# Minibinder replacements against a YkgJ family cysteine cluster protein

The target is a YkgJ family cysteine cluster protein from an Omnitrophica bacterium, or possibly one domain of it.

Target sequence: MTEHIKQFVPSRVCLQCDGCCRFKSADSPWRPKLGPEESAGLAHKITGQDWLDDDGHVRALRSCGENLCRFFNPGDHTCQIYDNRPFECALYPFVLSRSPEGVDVYVHLSCPYVQDTQGSAVLEEYIGYLKGYFQTTAVLDFLGRNAALVHDYSTFFSELQHLFTIKGLRL

Starting binder: MITTFREAIAFARRVVAESIARGELDGDWDEALEILARLADEQNSDALYRYYHYQRRRKRRLRRRFRRARR

A model of the two together, with the target as the first chain:
């Protein structure tokens, strides 16, 4: 990924929240998925194997009655790969979903920072930034090569808020 | 009663807002957390599960903050 996304949730808030690193089940659809280039890049930094399932999702490990991202350390609330997070983690709480019109951008309403910034200039300015980000040639090329990173979240729309459709993206 | 994702979050947010306004934990914290946990299970919802855990930690932080402000 050659065009880095600006993070919406400040790091201090994100690391204290850690919500996106916790899952209701070990096979949760909300586990981050990596594209081939992303997984190859991390393989140089991460010892061991078996950190992705067969579908390219990061594995969730059972710990004290919870399902936690394989890279999450619950003892100190840190992410082992925070400075090199996958695209989906860097984009969160914003998510991509397929639609009849192409690819839609939503925000996940489970994020407490989103809840606290709804209706604010902070959120509106970032949405404007995202509209420009998803018109960048490098980003559109990345998504075209990594179509599997665009899911079908239609069964979760009660937890999502639609923001816009990405122009010029055909998958 | 509270049966939806949006209702559960709105209730929790009101409990937080009232706690901050009063400078002490609102009496409905345990109910708000129980509703989030129950609906997370009933609806098999990662979103409610995540929000429940966040609000549990927030309750602890606010309690420490309020105790420190009084001492």
């Amino acid at each position: 990924m050659t065009e880095h996304i600006k993070q919406f949730v400040p790091s201090r808030v994100c690391l204290q929240c850690d919500g996106c690193c916790r899952f209701k089940s070990a096979d949760s659809p909300w586990r981050p998925k990596l594209g081939p280039e992303e997984s190859a890049g991390l393989a140089h930094k991460i010892t061991g194997q078996d950190w992705l399932d067969d579908d390219g999702h990061v594995r969730a490990l059972r710990s004290c009655g919870e399902n936690l991202c394989r890279f999450f350390n619950p003892g100190d609330h840190t992410c082992q790969i925070y400075d090199n997070r996958p695209f989906e983690c860097a984009l969160y709480p914003f998510v991509l979903s397929r639609s009849p019109e192409g690819v839609d951008v939503y925000v996940h309403l489970s994020c407490p920072y989103v809840q606290d910034t709804q209706g604010s200039a902070v959120l509106e300015e970032y949405i404007g930034y995202l509209k420009g980000y998803f018109q960048t040639t490098a980003v559109l090329d990345f998504l075209g090569r990594n179509a599997a990173l665009v899911h079908d979240y239609s069964t979760f729309f009660s937890e999502l808020q639609h923001l816009f459709t990405i122009k010029g993206l055909r998958l | 009663m509270i049966t939806t994702f949006r209702e559960a979050i709105a209730f929790a947010r009101r409990v937080v807002a009232e706690s901050i306004a009063r400078g002490e934990l609102d009496g409905d914290w345990d109910e708000a957390l129980e509703i989030l946990a129950r609906l997370a299970d009933e609806q098999n919802s990662d979103a409610l599960y995540r929000y429940y855990h966040y609000q549990r930690r927030r309750k602890r932080r606010l309690r420490r903050r309020f105790r420190r402000a009084r001492r």

All structures and effects on binding described here are computed by a model, not measured.

## Helices 2 and 3 and the target's cysteine-rich loop

Step 1 is D41->K in binder helix 2, where the aspartate forms a salt bridge with target K24. The replacement is computed to be unfavorable. The new lysine only grazes K24, and binder D46 stops packing against that residue too. Turning an attractive charge pair into a repulsive one is the likely cause. The starting design remains the current lead.

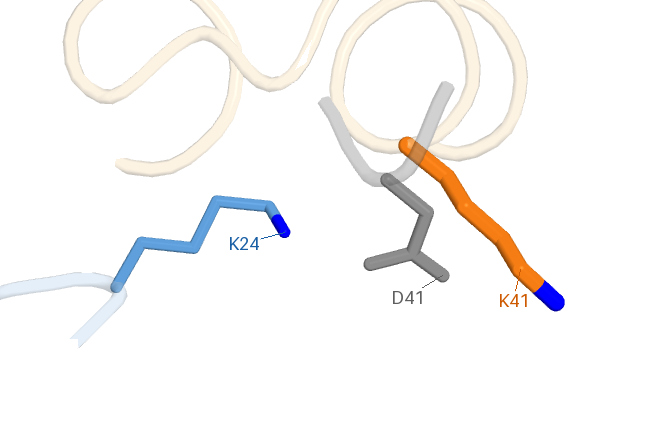
D41->K beside target K24, with the old side chain in gray, the new one in orange and the target in blue. Here and below, any dashes link polar atoms that lie close in one sampled model; a bond that most other predictions lack is treated as absent in the text.

Step 2, R61->Q, alters a helix 3 arginine with no lasting target contact. Predicted binding is essentially unchanged, and the replacement is not kept. The glutamine also has no stable partner, so the charge here seems to matter little.

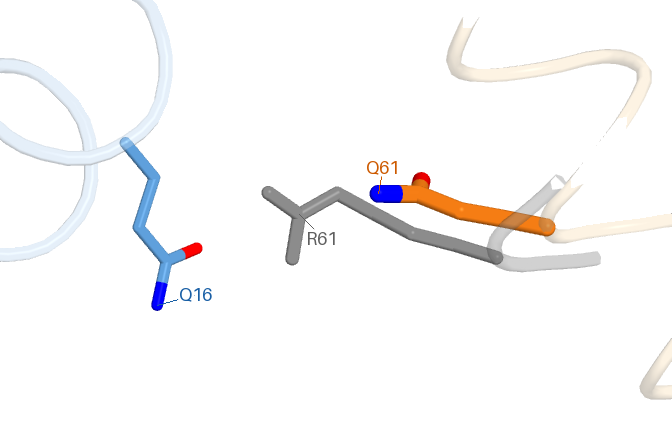
R61->Q, shown with target Q16.

In step 3, Y54->W enlarges a helix 3 ring that rests on target C17 and P112. The predicted effect is negative. Tryptophan touches the same residues, so the contacts do not explain the drop; the larger ring may simply fit less well. Y54 stays.

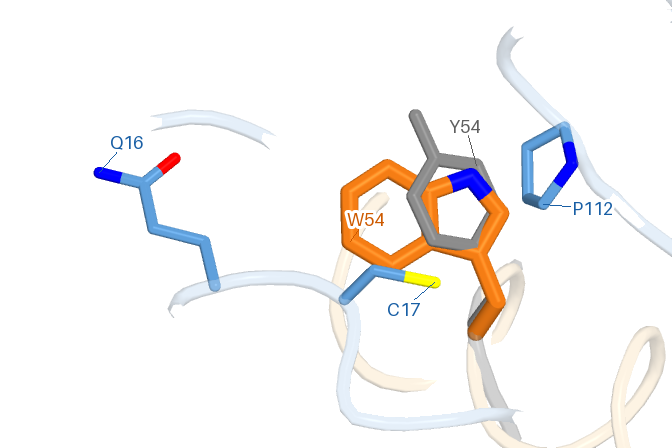
Y54->W with target Q16, C17 and P112.

Step 4 makes A40->Q in helix 2, where the alanine just brushes target K24. By the model, this variant is far less likely to bind, and it is dropped. It cannot be placed reliably on the target, leaving no new contacts to interpret. There may be too little room for a longer side chain.

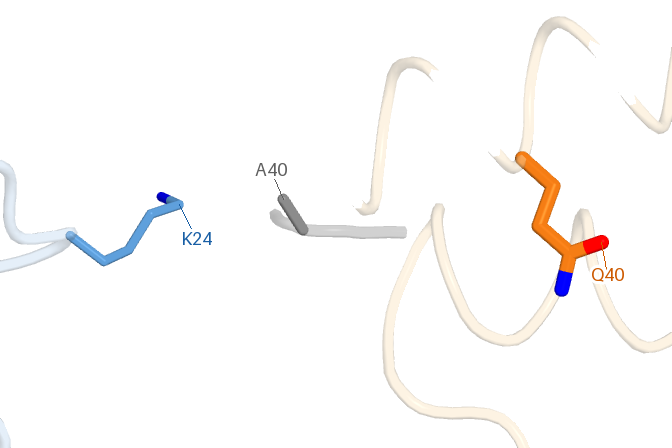
A40->Q near target K24, with the variant laid onto the earlier design's pose.

Step 5 is R50->W in helix 3. The arginine hydrogen-bonds to target Y92 and to the backbone of target G19, C20 and R22, while lying against G19, C20 and F23. The replacement is predicted to diminish binding sharply and is discarded. The model finds no dependable arrangement of the complex, perhaps because a rigid indole cannot fit where the flexible arginine reaches into the loop.

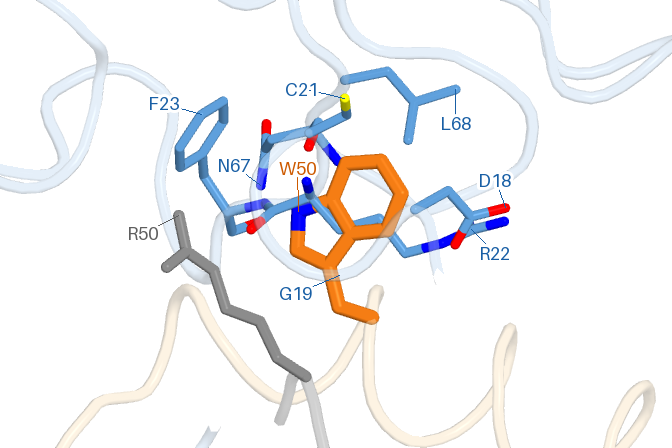
R50->W laid onto the earlier design's pose, among target residues including G19, C21, R22 and F23.

Further along helix 3, step 6 tries R57->Y. This arginine hydrogen-bonds to the backbone of target Q16 and C17, pairs with target D18 and sits near the like charge of target R22. The change is computed to be unfavorable. Tyrosine trades those interactions for packing against target Q16 and H77, and binder R50 loses its bond to the target C20 backbone. A bulky ring may unsettle the way the helix meets the loop, and the current lead keeps R57.

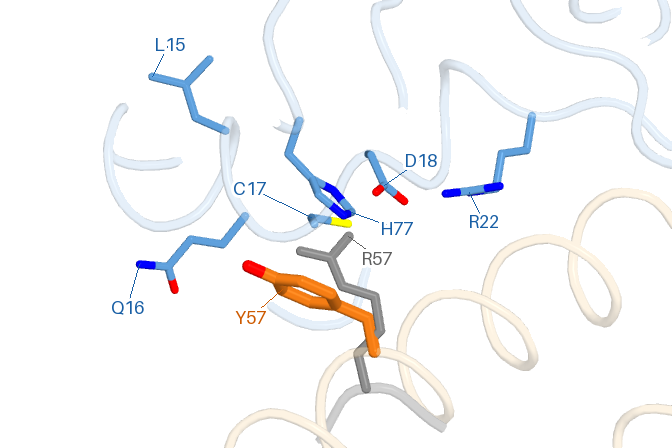
R57->Y with target Q16, C17, D18, R22 and H77.

Step 7, Y49->R, replaces a helix 3 tyrosine that lies across target R22, F23 and K24. The model rates the variant less likely to bind, so it is set aside. Arginine retains only the K24 contact; binder N44 now touches that lysine, while binder D41 loses its salt bridge to it. An aromatic face probably suits this positively charged stretch better than another cation does.

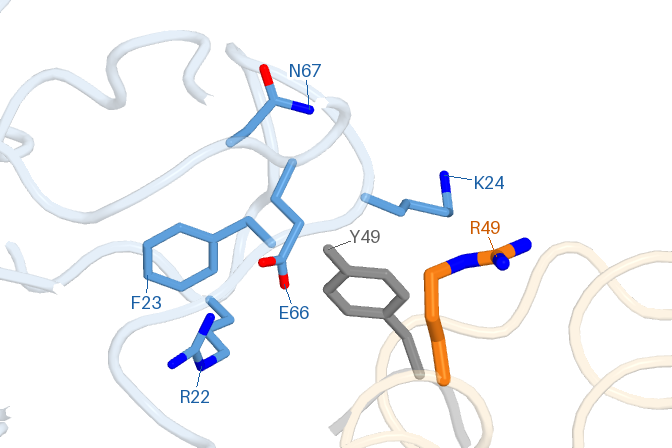
Y49->R beside target R22, F23, K24 and E66.

Step 8 is R50->A, removing the side chain that bonds to the target's loop backbone and Y92. Predicted binding stays about level, and the current lead is retained. Alanine touches only target G19. Binder Y51 gains packing against target S110, while binder A47 loses contact with target E159. The arginine's hydrogen bonds apparently bring little net benefit, perhaps because burying its charge is costly. This points to bulk as the trouble with tryptophan.

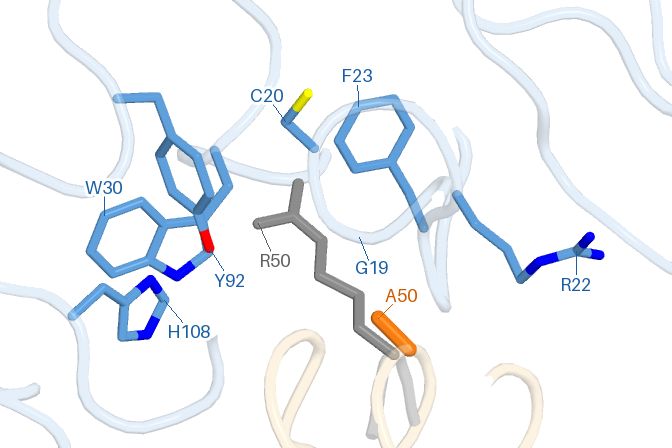
R50->A with target G19, C20, R22, F23 and Y92.

## Helix 1 at target L109 and E159

Step 9 makes F5->W in helix 1, where the phenylalanine sits against target L109 and E159. This is predicted to diminish binding and is not carried forward. Tryptophan keeps L109 but loses E159, and binder D46 lets go of target K24. The larger ring may shift the binder enough to disturb distant contacts.

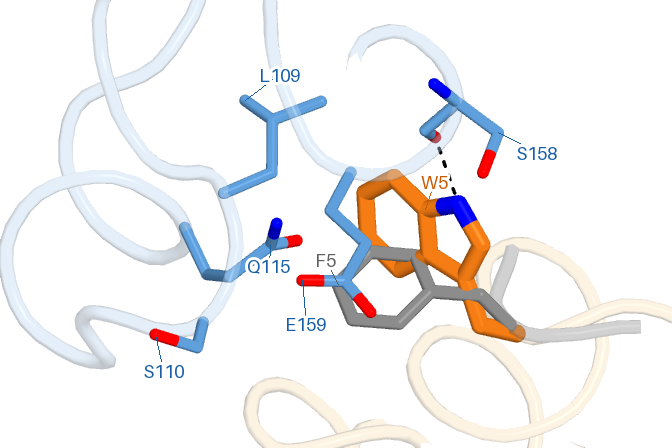
F5->W with target L109, S110, Q115 and E159.

Step 10, F5->Y, adds a hydroxyl to the same ring beside target L109 and E159. The predicted effect is strongly negative, so F5 stays. Tyrosine preserves the packing and even adds hydrogen bonds to the backbone of target L109 and S110, so the contacts offer no clear explanation. One possibility is that those bonds do not repay the cost of taking the hydroxyl out of water.

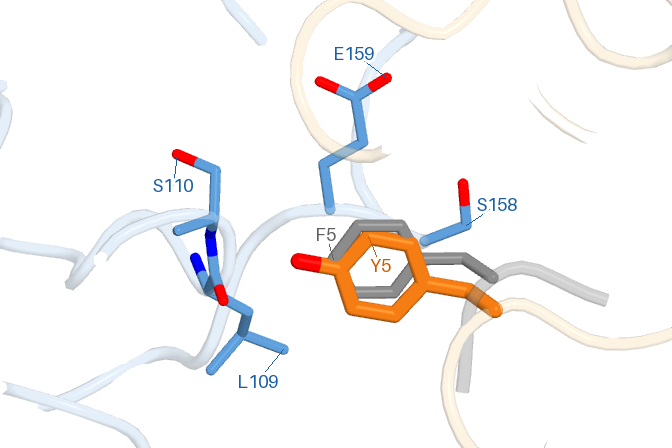
F5->Y with target L109, S110, S158 and E159.

## The C-terminal part of helix 3

Step 11 is R57->L, at the arginine that engages target D18 and the backbone of Q16 and C17. The replacement is computed to be roughly neutral and is not adopted. Leucine makes only glancing contact with Q16, but binder R61 now bonds to that residue's backbone, which may compensate. The D18 salt bridge thus looks dispensable, and its loss alone is unlikely to explain the tyrosine result.

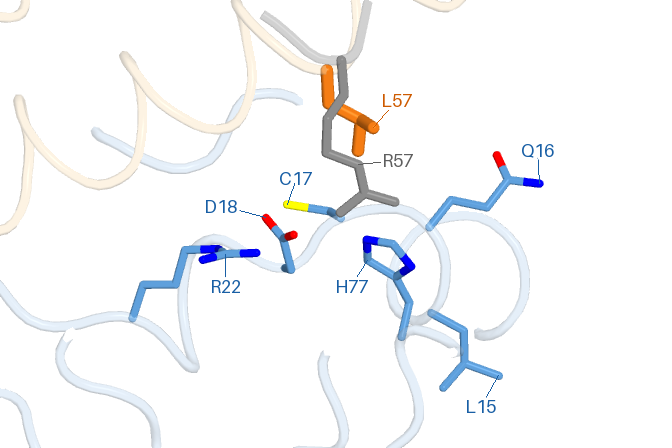
R57->L with target Q16, C17, D18 and H77.

In step 12, F66->A trims a residue near the end of helix 3 that has no persistent contact with the target. The replacement is predicted to boost binding, and this variant becomes the current lead. Alanine has no stable partner either. Elsewhere, binder R57 gains a hydrogen bond to target H77, and binder S45 loses one to target E159. The effect is presumably indirect, and these shifts do not establish its cause.

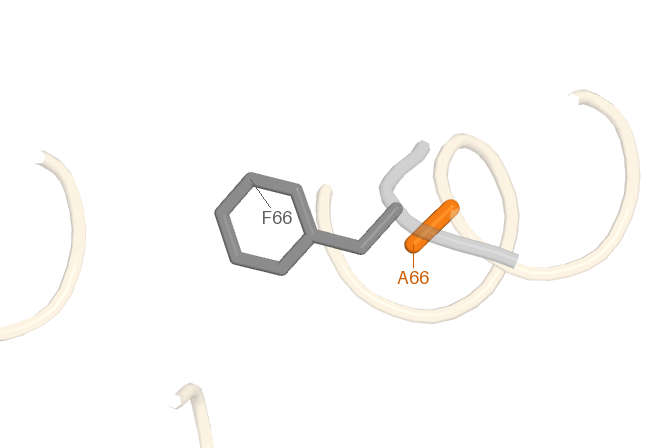
F66->A, with the old binder laid onto the new pose and no target residue near enough to draw.

## Helices 1 and 3 around target S110 to D116

With A66 carried forward, step 13 makes R13->Q in helix 1. The arginine lies against target Q115 and forms a salt bridge with target D116. The variant is less likely to bind than the current lead, by the model. Glutamine touches Q115 and hydrogen-bonds to it but leaves D116 unpaired, suggesting that a neutral bond cannot stand in for the charge pair. R13 is retained.

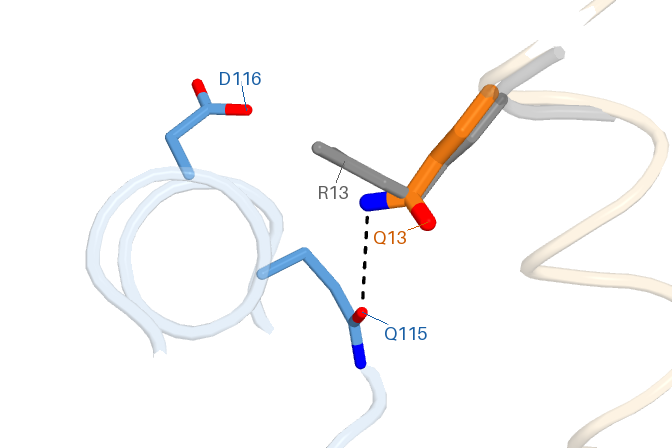
R13->Q beside target Q115 and D116.

Step 14, Y51->R, changes a helix 3 tyrosine that leans on target P112. It is computed to be highly unfavorable and is rejected. Arginine gives up P112 and only skims target S110 and Q115. Contacts of the current lead between binder F5 and target S110, and between binder H53 and target R22, also disappear. The long, charged side chain probably finds no good partner here and disturbs the fit.

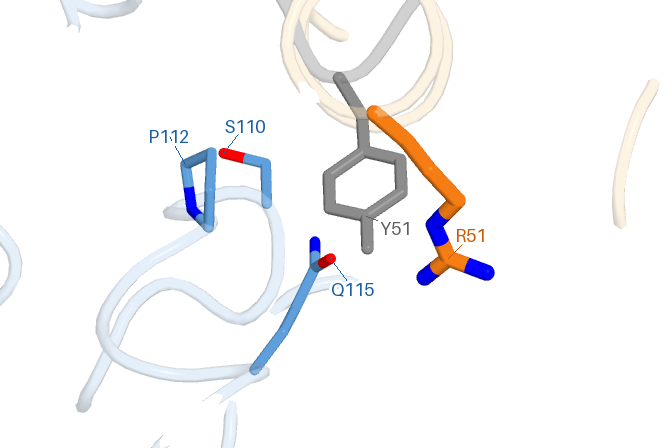
Y51->R with target S110, P112 and Q115.

Step 15 is R50->E, reversing the charge of the residue that bonds to target Y92 and the backbone of G19, C20 and R22. The predicted effect is large and negative, and R50 stays. Glutamate touches G19 and hydrogen-bonds to target S110, but the loop bonds are gone. Since alanine also lacks them and is tolerated in the starting design, the likelier problem is a negative charge close to backbone carbonyls.

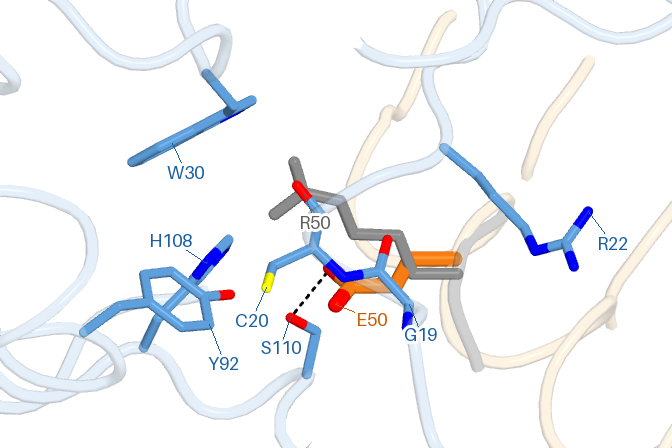
R50->E with target G19, C20, R22, Y92 and S110.

Step 16, Y51->N, puts a short amide in place of the ring that contacts target P112. The replacement is computed to be favorable and joins the current lead. Asparagine hydrogen-bonds to the backbone and side chain of target S110 and to target Q115. Binder R13 gains packing against target D116 and binder Y49 bonds to target E66, while binder R50 loses its bond to target Y92. A compact, neutral donor and acceptor seems to match this polar patch better than tyrosine or arginine.

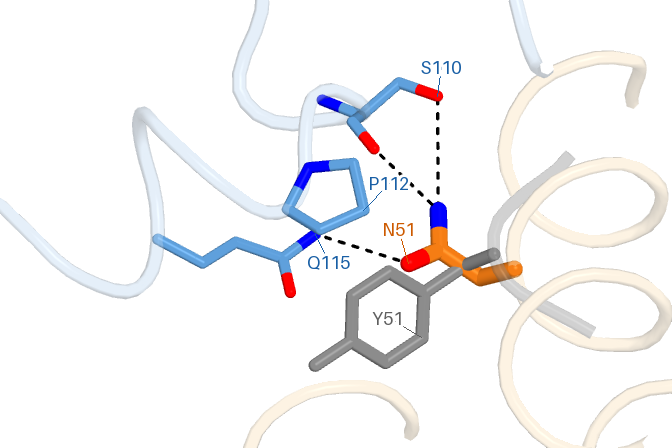
Y51->N with target S110, P112 and Q115.

## The whole interface

The best design carries Y51->N/F66->A. By the model it is far more likely to bind than the starting design, and its interface is predicted with confidence.

Final binder: MITTFREAIAFARRVVAESIARGELDGDWDEALEILARLADEQNSDALYRNYHYQRRRKRRLRRRARRARR

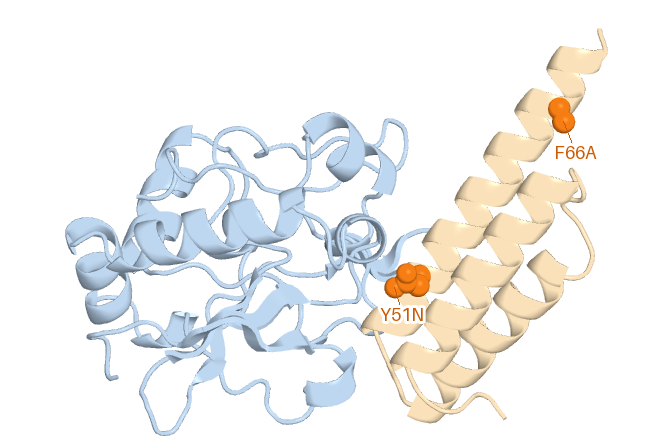
The final complex, with the target in pale blue, the binder in pale orange and the side chains that differ from the start as orange spheres.

The predictions favor a binder whose helix 3 carries most of the interface. They prefer tyrosine at 49 across target R22 to K24, tyrosine at 54 against target C17 and P112, and a small amide at 51 for target S110 and Q115. Binder D46 contacts target K24, S28 and W30, though no step tests it. The arginines at binder 50 and 57 bond to the cysteine-rich loop, yet alanine and leucine, respectively, do about as well.

On the other helices, the model favors phenylalanine at 5 against target L109 and E159, a positive charge at 13 for target D116, a negative charge at 41 for target K24, and a small residue at 40. Away from the interface, it prefers alanine to phenylalanine at 66.

The predictions argue against bulky rings at binder 50 and 57, larger rings at 5 and 54, a ring hydroxyl at 5, positive charge at 41, 49 or 51, and negative charge at 50.